A surface that mixes carboxylates and amides with patches of nonpolar side chains poses a chemical problem: a binder must cover the greasy parts while compensating any polar group it strips of water. Here that surface belongs to a bacterial peroxiredoxin, and the binder is a nanobody. All structures are modelled, so every effect on binding is a prediction and not a measurement.

Target: MSELKVHDRAPDFELIGHDGETYRLADYRGQPVVIMFYPMDFSAVCSEEHACMLDAMSQFNRLEAQVFGISVDHKAAHAAFVKQKGLTYPLLADFHPKGAVGRLYGVYLEDKGFHARWTFVIDPEGRVSYIQKNQISEVPEIDDLVEAVKESL

Starting nanobody: QVQLVESGGGVVQTGDSLMLSCTVSGHTKNIVRVGWFRQTPRKQREFVAAINVYSGSTIYGNSVKGRFTVSRDNAKNMVYLRMNSLKPEDTAVYFCAVAEMLNPFADLERRYDYWGQGTQVTVSS

Numbering runs sequentially along each chain and follows no antibody scheme. At the start, the binder's CDR1 loop meets target Asn61 and Thr88, and CDR2 lies along target Ser58, Asn61, Arg62 and Glu64. CDR3 covers a broader patch that includes target Glu21, Asp27, Tyr28 and Pro90. Each round alters the best design so far, called the incumbent.

Round 1. Would V32K be a gain or a loss for binding to the target?

Result: A large predicted loss. Binder Val32 rests against target Asn61, whereas the lysine variant cannot be placed on the target with confidence. A long, charged chain probably fits poorly where a compact nonpolar one sits.

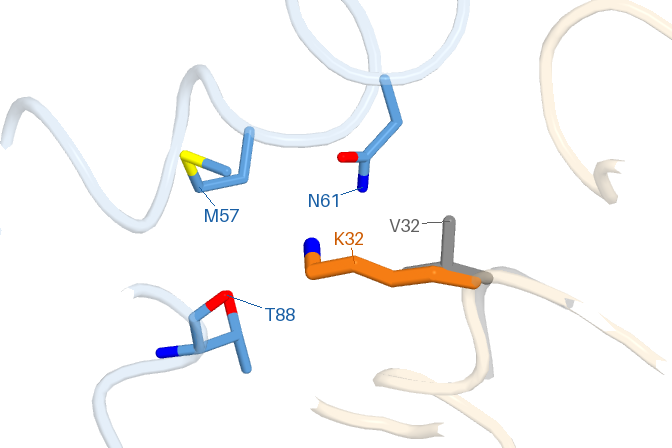
V32K is laid onto the earlier design's pose near target Met57, Asn61 and Thr88, with the old side chain gray, the new one orange and target residues blue. Only one of the repeated predictions is pictured each time, with dashes for its possible hydrogen bonds; the text follows the consensus of the predictions, so the two can differ.

Round 2. Following N52L, how does the binder compare with the incumbent?

Result: It is predicted to bind far worse. Binder Asn52 hydrogen-bonds to target Glu64 and the backbone of target Asn61. Leucine is similar in size but its side chain can make neither bond, which may explain why no reliable pose emerges.

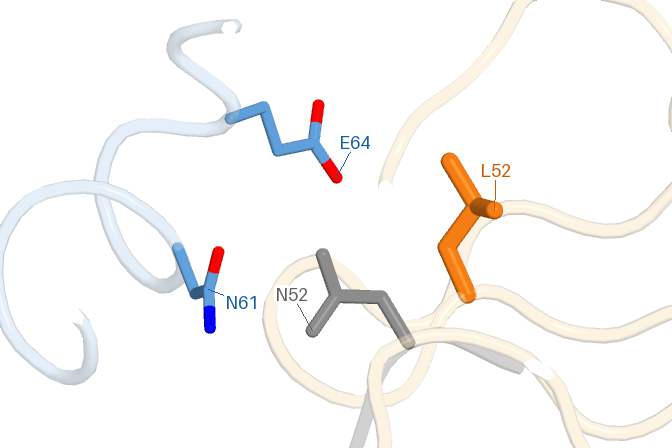
N52L is shown beside target Asn61 and Glu64.

Round 3. Is F105M a neutral change as far as binding goes?

Result: No, it is predicted to be detrimental. Binder Phe105 lies against target Asp27, while methionine finds no lasting partner, and binder Ser55 also loses touch with target Arg62. The flat ring may offer a steadier surface than a flexible chain.

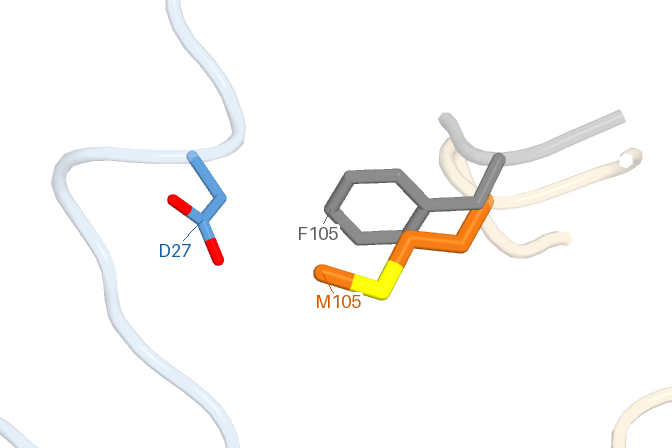
F105M is shown beside target Asp27.

Round 4. Is N30Y+N103V expected to increase affinity for the target?

Result: Yes, an increase is expected, and both replacements enter the incumbent. In CDR1, Tyr30 keeps asparagine's contact with target Thr88 and also reaches target Leu54, plausibly covering more nonpolar surface. In CDR3, Val103 only grazes the target, as Asn103 does before it.

Nearby, binder Pro104 gains target Asp27, while binder Phe105 leaves that residue for packing and a backbone hydrogen bond with target Gln31. Binder Met101 loses target His18. Neither replacement is tested alone, so the credit belongs to the pair.

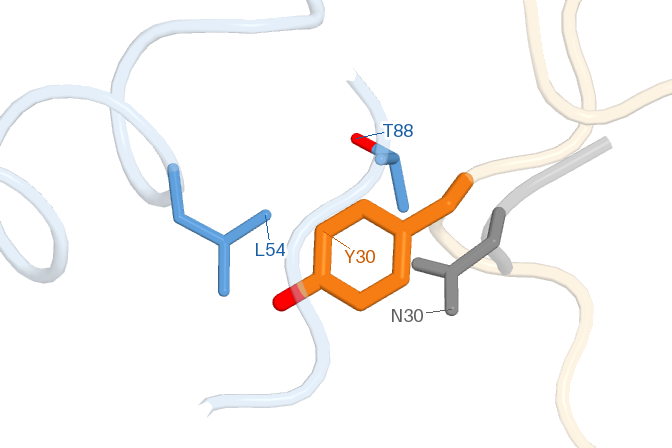
N30Y is shown with target Leu54 and Thr88.

Round 5. Would N52F+L102N be a gain or a loss for binding?

Result: A large predicted loss, with no trustworthy pose. Phenylalanine cannot supply binder Asn52's hydrogen bonds to target Asn61 and Glu64. Asparagine puts a polar amide where binder Leu102 nestles against target Glu64, Ala65 and Gln66. Either change, or both, could be responsible.

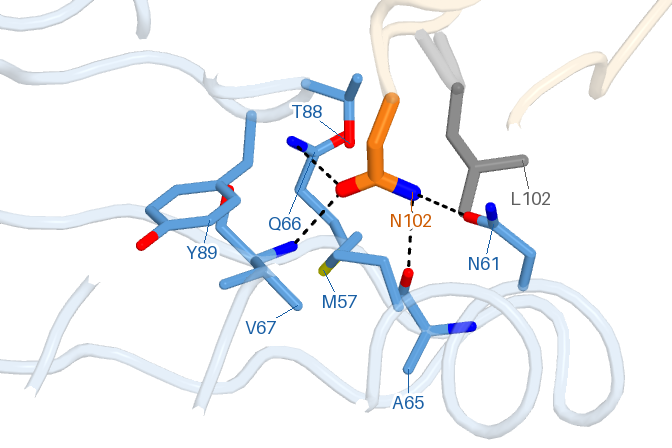
L102N is shown among target residues including Asn61, Ala65 and Gln66.

Round 6. Following N52R, how does binding compare with the incumbent's?

Result: It is predicted to be far worse. Binder Arg52 forms a salt bridge with target Glu64 but gives up the bond to the target Asn61 backbone. Despite some new contacts elsewhere, binder Tyr54, Ser55 and Leu102 lose target Ser58, Arg62 and Ala65, respectively. The longer side chain seems to gain its charge pair at the expense of the surrounding fit.

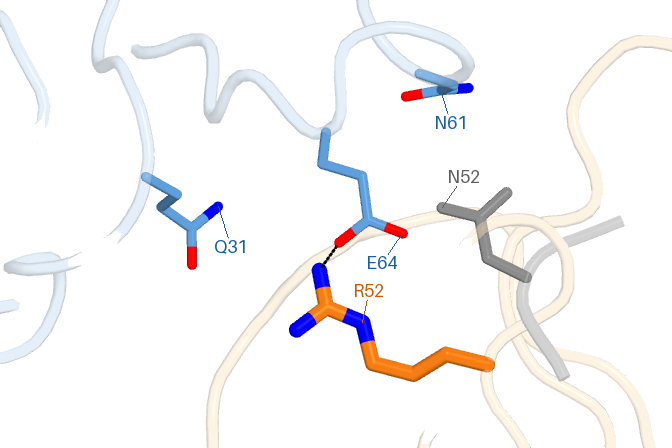
N52R is shown with target Gln31, Asn61 and Glu64.

Round 7. Is P104D neutral for binding?

Result: No, it is predicted to be highly detrimental. Binder Pro104 touches target Asp27 and Tyr28, and aspartate keeps only Tyr28. Binder Phe105 loses its hold on target Gln31, although other CDR3 residues gain contacts. Repulsion between the new carboxylate and target Asp27 is a likely cause.

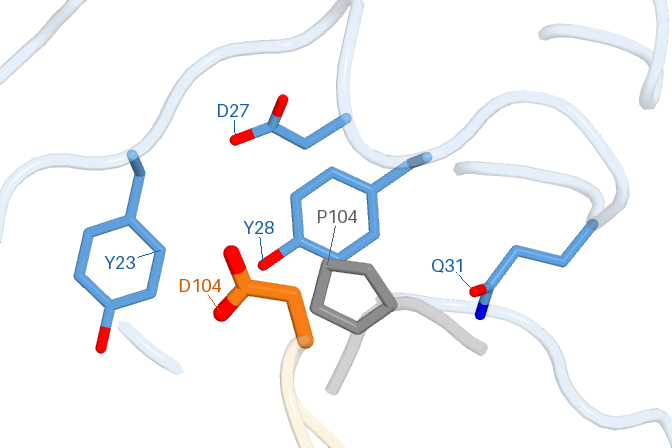
P104D is shown with target Tyr23, Asp27, Tyr28 and Gln31.

Round 8. Is L102F+R111K expected to increase affinity?

Result: No, a large decrease is expected, and the variant has no dependable pose. In the incumbent, Leu102 fits against target Glu64, Ala65 and Gln66, while binder Arg111 makes a salt bridge to target Asp19 and a hydrogen bond to target Tyr23. Phenylalanine may be too bulky, or lysine may fail to reproduce arginine's bonds; the pair cannot tell us which.

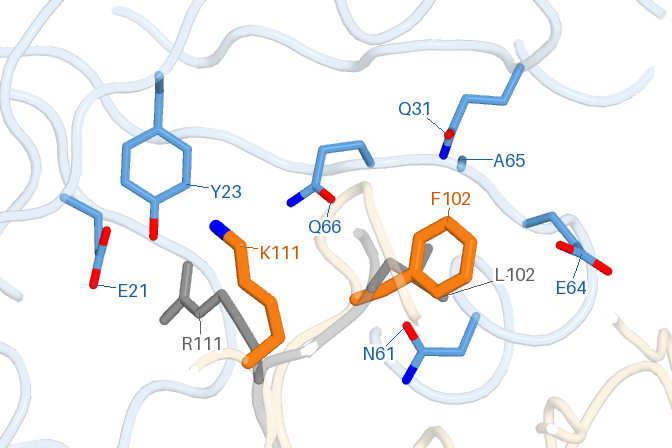
L102F+R111K is shown with target residues including Glu21, Tyr23, Glu64 and Gln66.

Round 9. Would Y30V+S55R be a gain or a loss for binding?

Result: A large predicted loss. Binder Val30 only brushes target Asn61 and Thr88 and lacks tyrosine's reach to target Leu54. Binder Arg55 lies against target Glu64 without serine's hydrogen bond to it or its contact with target Arg62. Binder Asn52 also loses both hydrogen bonds. With two loops disturbed, neither replacement can take the blame alone.

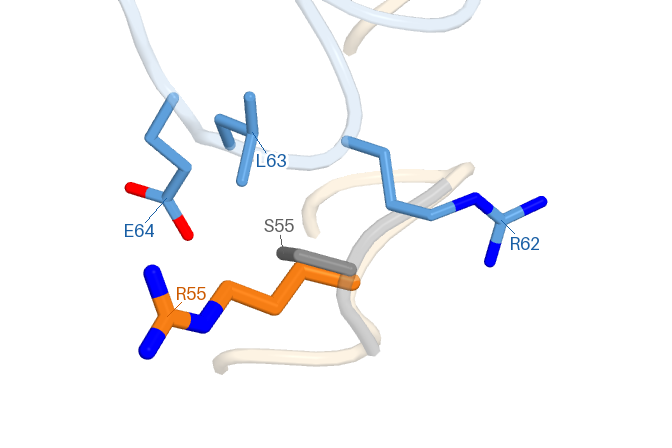
S55R is shown with target Arg62, Leu63 and Glu64.

Round 10. Following V103P, how does the binder compare with the incumbent?

Result: It is predicted to bind worse. Neither valine nor proline makes much contact here, so the effect may come from proline reshaping CDR3. Binder Ala106 gains a backbone hydrogen bond with target Asp27, and binder Arg33 a salt bridge with target Glu64. However, that glutamate loses its hydrogen bond from binder Ser55 and its contact with binder Phe105.

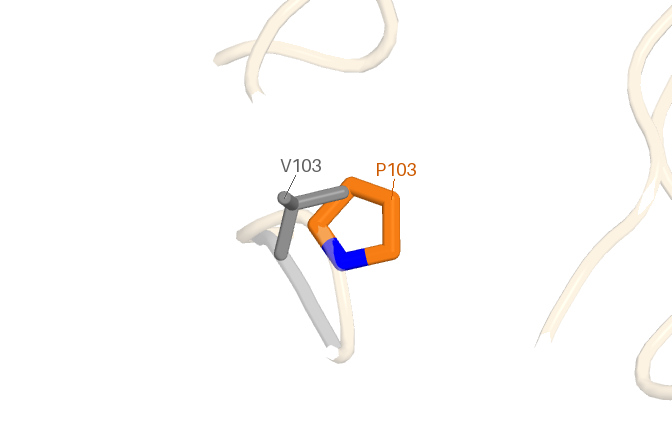
V103P is shown with no target residue close enough to be drawn.

Round 11. Is Y54Q+P104F a neutral change for binding?

Result: No, it is predicted to be detrimental. Binder Gln54 keeps target Ser58 and Asn61 but lacks tyrosine's contact with target Arg62. Binder Phe104 touches target Asp27 and Tyr28, as proline does, yet neighbouring contacts shift and binder Phe105 loses target Gln31. Both the missing ring at 54 and the added bulk at 104 could contribute.

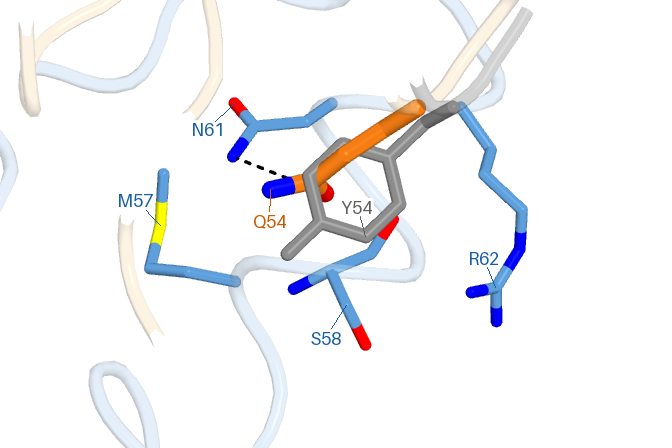
Y54Q is shown with target Met57, Ser58, Asn61 and Arg62.

Round 12. Is P104K expected to increase affinity?

Result: Yes, an increase is expected, and the replacement joins the incumbent. Binder Lys104 retains contact with target Asp27 and Tyr28, adding a backbone hydrogen bond to that tyrosine and a hydrogen bond to target Gln31. Among other shifts, binder Leu102 trades contact with target Ala65 for a backbone bond to target Gln66, and binder Phe105 loses its bond to target Gln31. Since aspartate fares badly here, positive charge near target Asp27 plausibly helps alongside the new bonds, although no salt bridge appears.

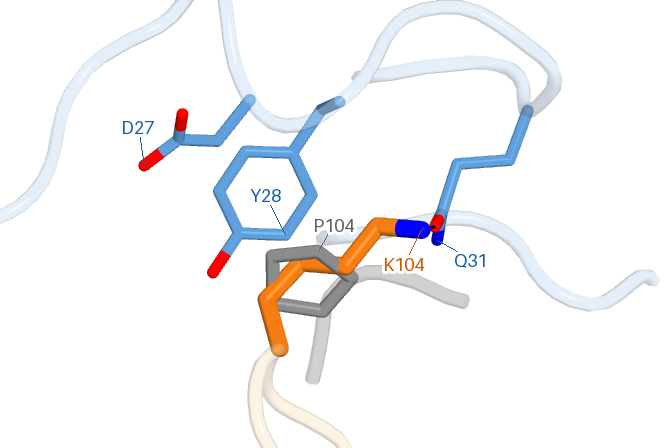
P104K is shown with target Asp27, Tyr28 and Gln31.

Round 13. Would Y30W+S57T be a gain or a loss for binding?

Result: Neither one is predicted, so the incumbent stays. Binder Trp30 covers target Leu54 and Thr88 just as tyrosine does. Binder Thr57 packs against and hydrogen-bonds to target Glu64, which serine only skims. The extra bond brings no evident net benefit, though the two replacements could offset each other.

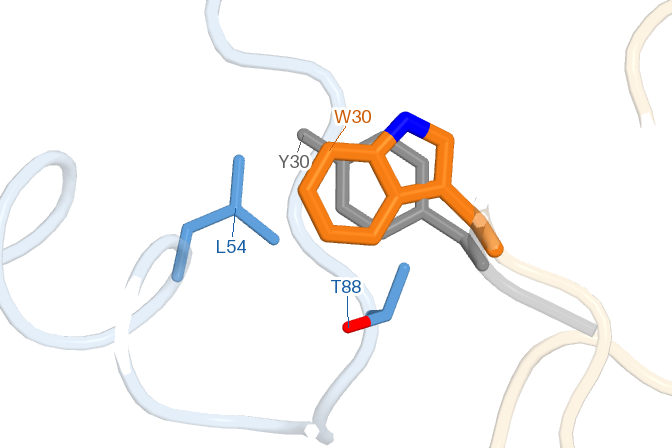
Y30W is shown with target Leu54 and Thr88.

Round 14. Following L102T, how does binding compare with the incumbent's?

Result: It is predicted to be far worse, and no convincing pose is found. Binder Leu102 makes a backbone hydrogen bond to target Gln66. Threonine could make it too in principle, so leucine's shape and nonpolar character probably help seat the loop.

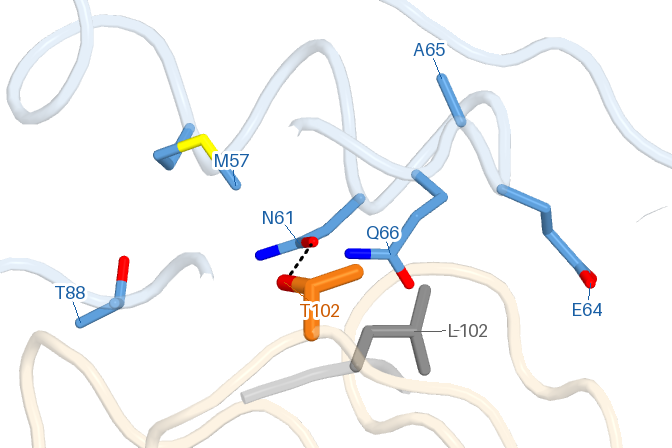
L102T is shown among target residues including Glu64, Ala65 and Gln66.

Round 15. Is E100K neutral as far as binding goes?

Result: No, it is predicted to be beneficial and is carried forward. At this CDR3 position, glutamate and lysine both scarcely reach target Thr88, so contacts do not explain the gain. Reversing the charge may improve longer-range attraction to a site with several acidic residues.

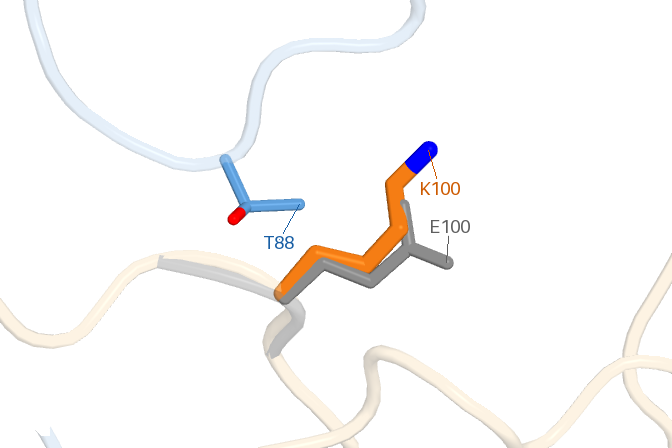
E100K is shown beside target Thr88.

Round 16. Is L102W expected to increase affinity?

Result: No, a large decrease is expected. Binder Trp102 keeps the backbone bond to target Gln66 but loses leucine's contact with target Glu64, and binder Lys104 parts from target Asp27. The large indole probably displaces the loop.

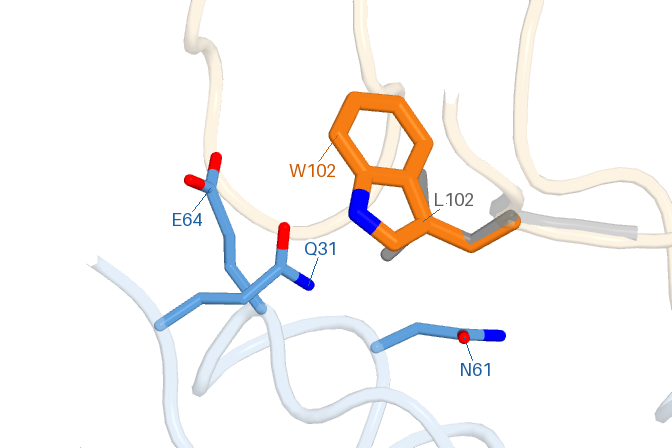
L102W is shown with target Gln31, Asn61 and Glu64.

The best design overall carries N30Y+E100K+N103V+P104K and is predicted to bind far better than the start, with a confidently modelled interface.

Final nanobody: QVQLVESGGGVVQTGDSLMLSCTVSGHTKYIVRVGWFRQTPRKQREFVAAINVYSGSTIYGNSVKGRFTVSRDNAKNMVYLRMNSLKPEDTAVYFCAVAKMLVKFADLERRYDYWGQGTQVTVSS

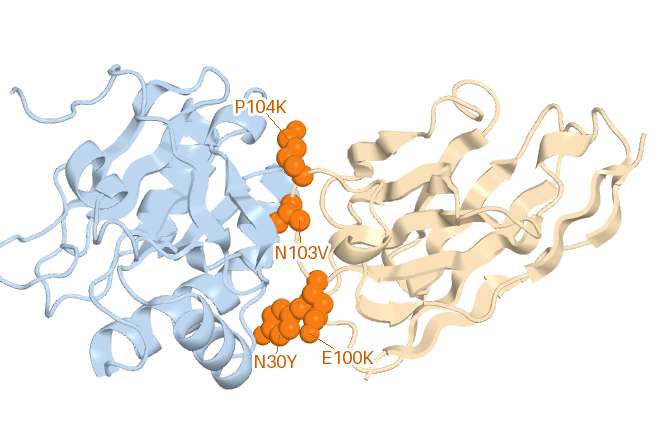
The whole final complex shows the target in pale blue and the binder in pale orange, with side chains that differ from the start as orange spheres.

Against this target, the predictions favor small hydrogen-bonding side chains in CDR2: binder Asn52 and Ser55 engage target Glu64, and Asn52 also holds the target Asn61 backbone. They favor leucine at binder 102, where every variant tried, alone or paired, fares much worse, and compact valine over lysine at 32. Aromatic rings appear to suit binder 30, over target Leu54 and Thr88, as well as 54 and 105, though only 105 is tested alone. Binder Met101 and Val103 add nonpolar packing around target Pro90.

Positive charge is favored in CDR3, with lysines at 100 and 104, while binder Arg110 and Arg111 pair with target Glu21. The predictions argue against extending that idea to the close contacts at binder 32, 52 and possibly 55. They also discourage acidic residues at 100 or 104, proline at 103, and any replacement that sacrifices the hydrogen bonds of Asn52.